Student: The site on our target, a cytochrome c from Gammaproteobacteria, features a helix lysine lying against both the first and second helices of a 65-residue minibinder.

The target is: MTHSFFRTVIITLMLSPGAFAAEPAQTGNAHDARQAIVLDSEERAVVLTEMRIFLQSVQQVTEGISNDDMDRVATAARQSGRNAQGAMPASLPGKLPVAFKKLGFDTHAKFDALALDAEQLGDGGHALEQLGQLLNNCVTCHAAFRFEVSAGEHPDAAR

The starting binder is: QKITLEEFAKKEVKQDLPDEDPDDLDDDEAEFYVSMYIAVSGASPEDEEEYAEEFKRLFRKYVNQ

The two are predicted to dock like this:
């Protein structure tokens, strides 16, 4: 005698529907230990424009060294020297940490030194060494600082 | 707005350098602050050496008040 049993599957899905899937645990800067520099949009754009010009100068210096074109190296380095520093809002220096400002100044000075030595010595190996020392400033600054844009309005630049 | 060198020096020295030795501002630091002053104020770069010497004087004035 064979007994056949129907399998009855009762699926009760009424358990714990109330919790929604994970929200992102942290937004913004929870995983970024760098020092925040709070700027308005115009102040941040001035600094970021300088950063793009630095990167362009680094690329052009690197290419010039690779091609043994030391006149191009000198021209590219001068592009980011001290005399190439543009105008800035009067409110900006007071918002930058002193270490940030000193790294920026030293970077411009190192570009000038690279340009001068490229003109006077024409030595690609020496220029590459100076570029490596200059890039330490880039690494140090980018490891230490980040920007945040101030909410609502930029600092009052009026009289 | 045209900030004077003295107004700039007072603000930046108090912010950045309040505990420094009055005699320890070297030429590179003076050049640093003057380059910022020129960028903020539109002052003539050809006067940079004069501004650097004046900034050193202003630093001594404001670093210890």
């Amino acid at each position: 005698m064979t007994h056949s049993f129907f399998r009855t599957v009762i699926i009760t899905l009424m358990l714990s529907p109330g919790a929604f899937a994970a929200e992102p645990a942290q937004t913004g800067n929870a995983h970024d230990a760098r020092q925040a520099i709070v700027l308005d949009s115009e102040e941040r754009a001035v600094v970021l424009t300088e950063m793009r010009i630095f990167l362009q100068s680094v690329q052009q210096v690197t290419e010039g060294i690779s091609n043994d074109d030391m006149d191009r190296v000198a021209t590219a380095a001068r592009q980011s020297g001290r005399n190439a520093q543009g105008a800035m809002p009067a409110s900006l220096p007071g918002k930058l940490p002193v270490a940030f400002k000193k790294l920026g100044f030293d970077t411009h000075a190192k570009f000038d030194a690279l340009a001068l030595d490229a003109e006077q010595l024409g030595d690609g190996g020496h220029a590459l060494e100076q570029l490596g020392q200059l890039l330490n400033n880039c690494v140090t600054c980018h490891a230490a600082f980040r920007f945040e844009v101030s909410a609502g309005e930029h600092p009052d630049a009026a009289r | 707005q045209k900030i004077t060198l003295e107004e700039f020096a007072k603000k930046e020295v108090k912010q950045d350098l309040p505990d420094e030795d009055p005699d320890d501002l070297d030429d590179d630091e003076a050049e640093f602050y003057v380059s910022m002053y020129i960028a903020v104020s539109g002052a003539s770069p050809e006067d940079e050496e004069e501004y650097a010497e004046e900034f050193k004087r202003l630093f001594r004035k404001y670093v210890n008040q």

Tutor: That is the target's Lys101. Nearby are Val98, Lys102, Phe105, Arg82 and a loop carrying Met88 and Ala90. Every structure and every effect on binding here comes from computation, with no experiment behind it. Each candidate is compared with the template, the best design so far.

Student: In binder helix 2, Val40 rests on the target's Met88, Ala90 and Pro93. Is V40A predicted to bind better, worse or the same?

Tutor: About the same, so Val40 stays. Alanine loses Met88 but still reaches Ala90 and Pro93, which suggests a small nonpolar group is enough.

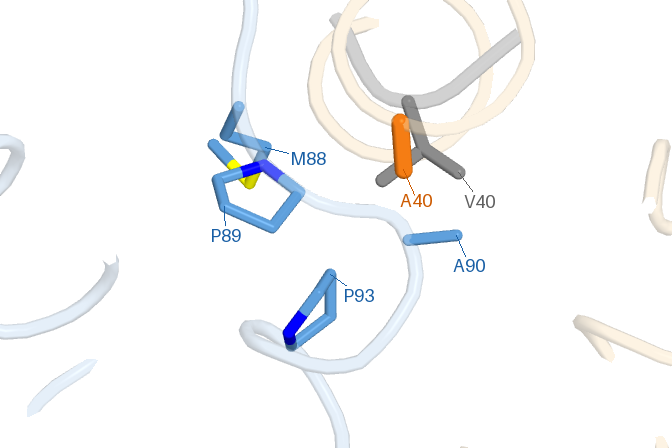
V40A beside target Met88, Pro89, Ala90 and Pro93, with the old side chain gray, the new one orange and target residues blue. Throughout, dashed lines are the polar contacts of just the one model drawn; only those that persist from model to model count as bonds in the text.

Student: Glu48, in binder helix 3, forms a salt bridge with target Arg82. Is E48A likely to strengthen binding?

Tutor: No, it is predicted to be roughly neutral, and the template stands. Alanine makes no lasting target contact, so that bridge apparently contributes little.

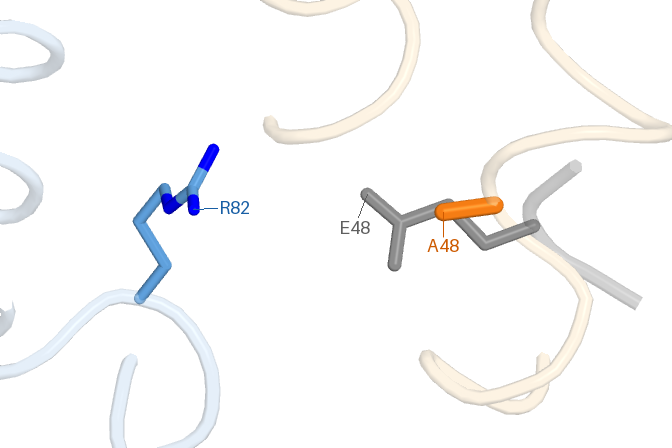
E48A with target Arg82.

Student: Asp16, in binder helix 1, lies against target Val98 and pairs with Lys101. Explain what D16E does.

Tutor: It impairs predicted binding and is dropped. The candidate has no reliable pose from which to read contacts. Since glutamate keeps the charge, its extra length may be the problem.

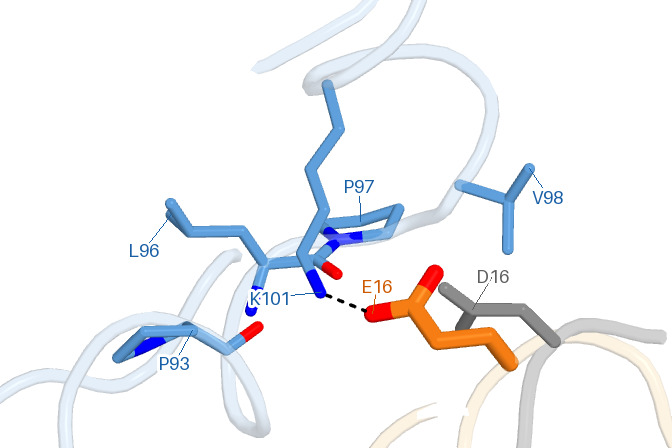
D16E with target Pro93, Leu96, Pro97, Val98 and Lys101.

Student: A turn earlier, the binder's Glu12 also pairs with Lys101. How does E12P compare with the template?

Tutor: It is predicted to be far worse, with no trustworthy pose, and Glu12 stays. Proline removes the charge and lacks the backbone NH that a helix uses for hydrogen bonding. Either could matter.

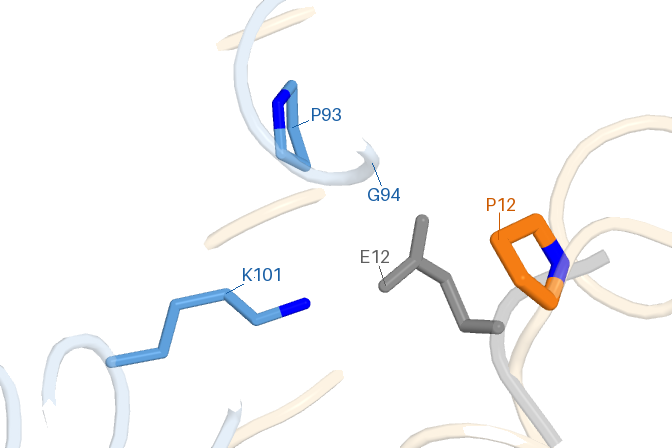
E12P with target Pro93, Gly94 and Lys101.

Student: Is E12R, replacing that same partner of Lys101, likely to strengthen binding?

Tutor: No, it is predicted to weaken it greatly, again leaving the pose uncertain, and is discarded. Arginine suits helices but would put a positive charge beside the lysine. Both edits remove the acid, so that is probably what this position needs.

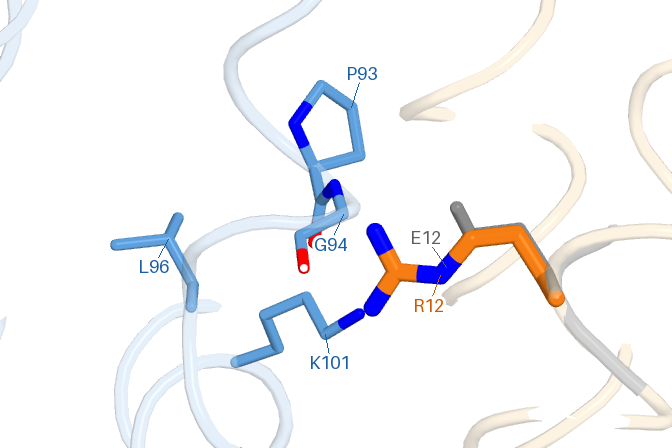
E12R laid onto the template's pose, with target Pro93, Gly94, Leu96 and Lys101.

Student: Back at Asp16, with its Val98 contact and Lys101 bridge, what does D16L do?

Tutor: It lowers predicted binding and is not kept. Leucine touches Val98, but the bridge is gone and the pose shifts. The binder's Gln15 trades packing on Gly94 for a hydrogen bond to Lys101, its Met36 meets Pro93, and its Glu48 leaves Arg82. Those new contacts apparently cannot replace what aspartate provides.

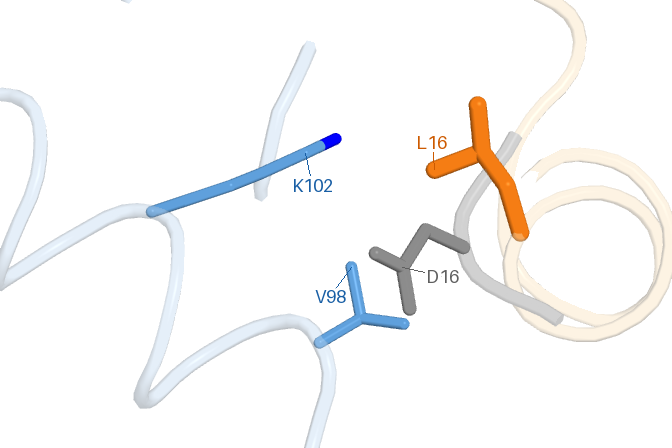
D16L with target Val98 and Lys102, the old binder laid onto the new pose.

Student: Asp28, in binder helix 2, only grazes target Phe105. Is D28L better, worse or the same?

Tutor: The same, near enough, in the prediction, so Asp28 remains. Leucine does settle against the ring, a reasonable nonpolar pairing, but the added contact brings no clear gain.

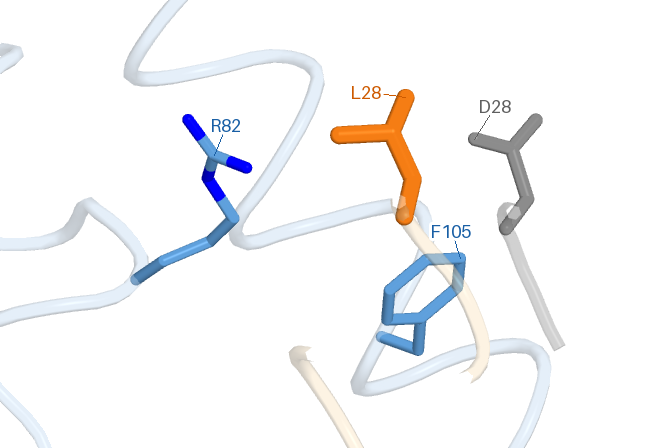
D28L with target Arg82 and Phe105.

Student: Is D16I likely to strengthen binding, in place of the aspartate that meets Val98 and Lys101?

Tutor: No, it probably weakens it, and the template is unchanged. No dependable pose emerges. Isoleucine cannot pair with the lysine, and its branching near the backbone may fit poorly.

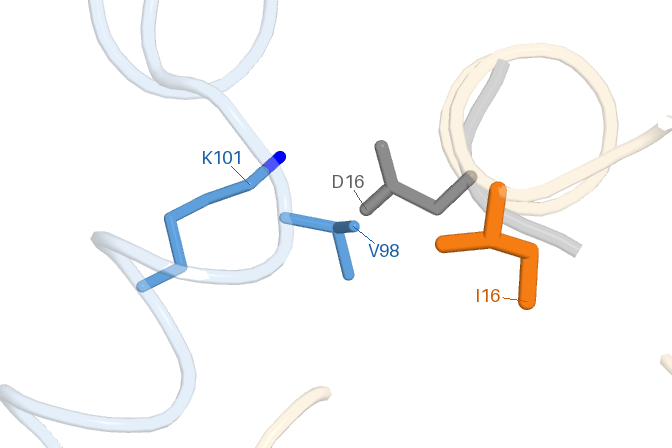
D16I laid onto the template's pose, with target Val98 and Lys101.

Student: Explain what D16Q does, putting a neutral polar group at that Val98 and Lys101 contact.

Tutor: It impairs predicted binding, so Asp16 stays. Glutamine keeps Val98 but loses the bridge. The binder's Gln15 also loses its packing and backbone hydrogen bond with Gly94, and Glu48 parts from Arg82. Taken with glutamate, leucine and isoleucine, this suggests position 16 needs both a negative charge and a short reach.

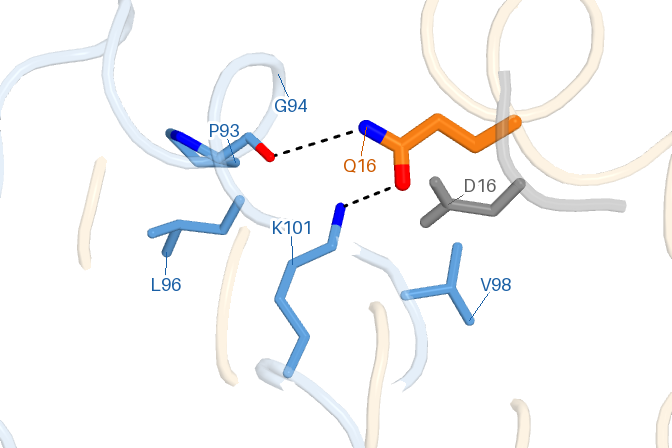
D16Q with target Pro93, Gly94, Leu96, Val98 and Lys101.

Student: Phe32, in binder helix 2, sits against target Lys101, Lys102 and Phe105. Where does F32M rank against the template?

Tutor: It is predicted to be far better, and becomes the template. Methionine touches the same residues, while the binder's Glu29 now also packs against Lys102. A flexible nonpolar chain may fit between the lysine stems and the target's ring more comfortably than a rigid ring does.

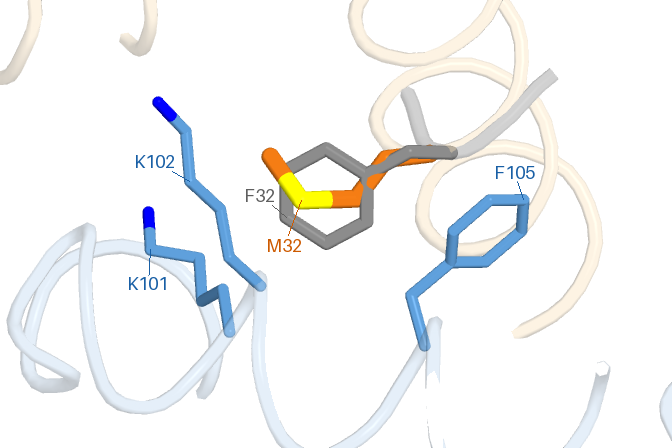
F32M with target Lys101, Lys102 and Phe105.

Student: In this template, Phe8 of binder helix 1 leans on target Pro93. Is F8A likely to strengthen binding?

Tutor: No, the predicted loss is large, and Phe8 is retained. Alanine has no steady hold on the target, and Glu29 stops packing against Lys102. Aromatic rings stack well on proline, so losing that pairing is a plausible cause, though the ring may also support the binder's own fold.

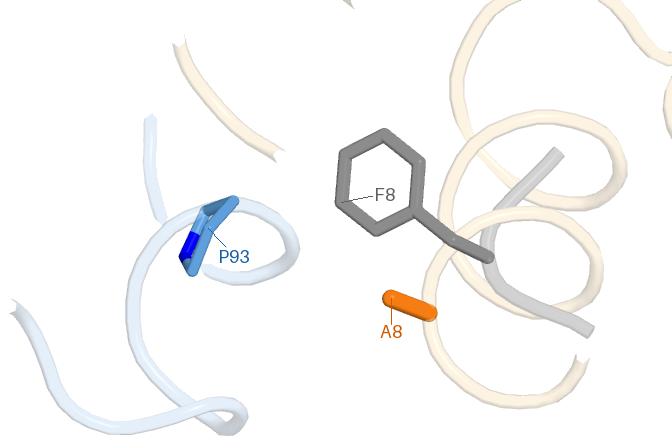
F8A with target Pro93.

Student: Ala39, in binder helix 2, touches target Met88, and their backbones share a hydrogen bond. What does A39W do?

Tutor: It reduces predicted binding and is set aside. Tryptophan keeps both Met88 interactions, adds packing with the target's Arg82, Gln85 and His108, and hydrogen bonds to the backbone of Arg82. These contacts do not explain the loss, though the bulky ring may strain a close fit.

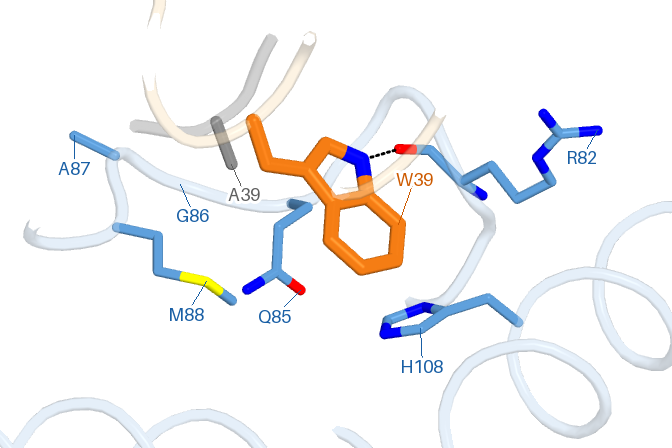
A39W with target Arg82, Gln85, Gly86, Ala87, Met88 and His108.

Student: Lys11, in binder helix 1, just brushes target Ala90. Is K11I better, worse or the same?

Tutor: About the same by prediction, so lysine stays. Isoleucine finds no regular partner on the target. Glu29 loses its packing on Lys102 here too, which suggests that contact alone accounts for neither the F32M gain nor the F8A loss.

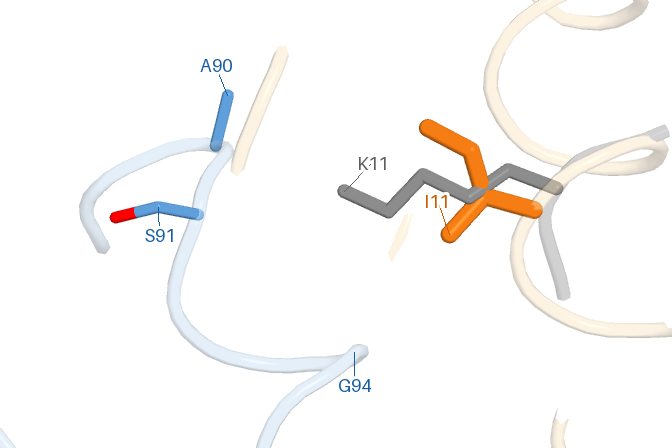
K11I with target Ala90, Ser91 and Gly94.

Student: Ser35, in binder helix 2, lies against target Phe105. Is S35D likely to strengthen binding?

Tutor: Yes, it is predicted to, and it joins F32M in the template. Aspartate forms a salt bridge with target Arg82, and the binder's Glu31 now packs against that arginine too. Since removing the Glu48 bridge matters little, the benefit probably depends on where the acid sits, here on the helix that already holds Phe105.

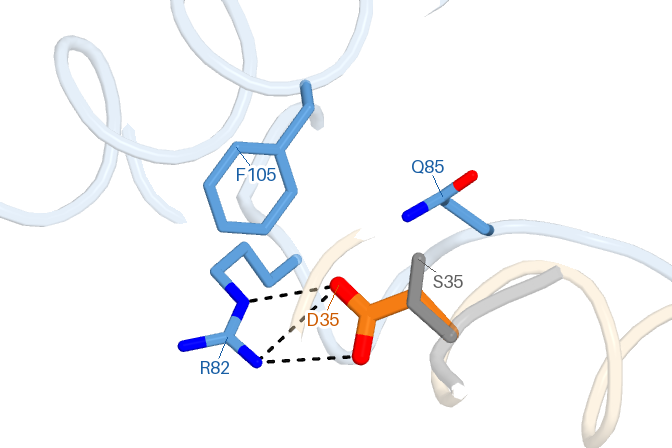
S35D with target Arg82, Gln85 and Phe105.

Student: Glu29, on the same binder helix, has a salt bridge to target Lys102. Explain what E29D does.

Tutor: It leaves predicted binding about unchanged, and Glu29 stays. The shorter acid still makes the bridge, so this position seems more forgiving of length than position 16.

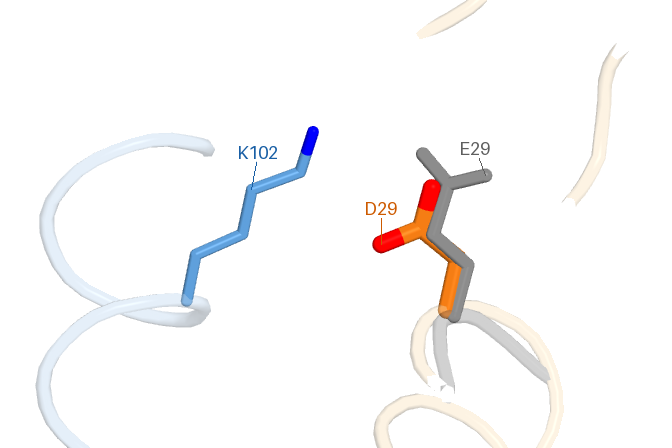
E29D with target Lys102.

Student: Glu20, in the binder loop after helix 1, has no persistent target contact. Is E20L better, worse or the same?

Tutor: Better, in the prediction, and it is carried forward. Leucine only skims target Val98, but the binder's Asp19 now rests on that valine and Asp35 gains contact with Phe105. So light a touch hardly explains the gain. Removing a charge from an acidic loop may help the loop settle.

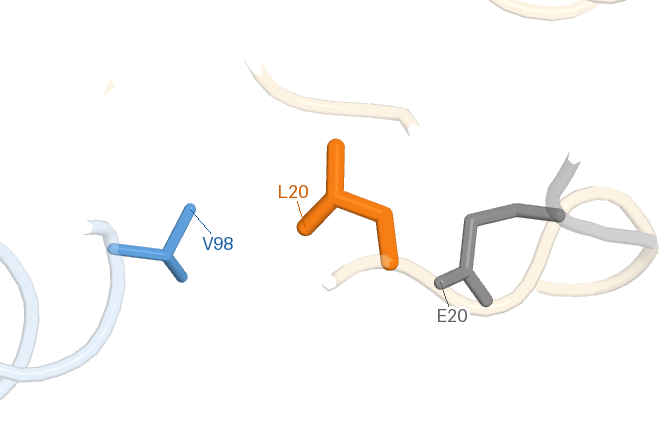
E20L with target Val98, the old binder laid onto the new pose.

Student: Which design comes out best overall?

Tutor: The one carrying F32M, S35D and E20L. It is predicted to bind far better than the start, and its modelled interface is confident.

Its sequence is: QKITLEEFAKKEVKQDLPDLDPDDLDDDEAEMYVDMYIAVSGASPEDEEEYAEEFKRLFRKYVNQ

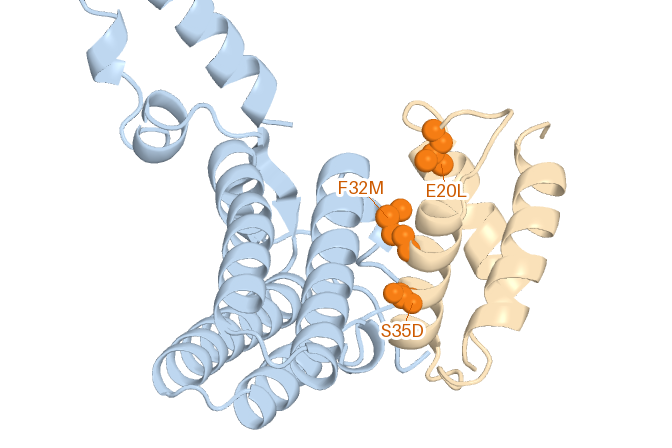
The whole final complex, with the target pale blue, the binder pale orange and the side chains that differ from the start as orange spheres.

Student: So what does this target want from a binder?

Tutor: The predictions favor acids placed precisely against its positive charges. The target's Lys101 is best served by binder Glu12 and the short Asp16, and its Arg82 by Asp35. Between these, they favor flexible methionine over phenylalanine at binder position 32, against Lys101, Lys102 and Phe105. They also favor keeping the Phe8 ring on target Pro93, a small Ala39 beside Met88, and leucine over glutamate at position 20, near Val98.

Binder positions 11, 28, 29, 40 and 48 tolerate the edits tried. The changes to avoid are proline or a positive charge at 12, a longer or uncharged side chain at 16, trimming away the ring at 8, and tryptophan's bulk at 39, even though it touches more of the target.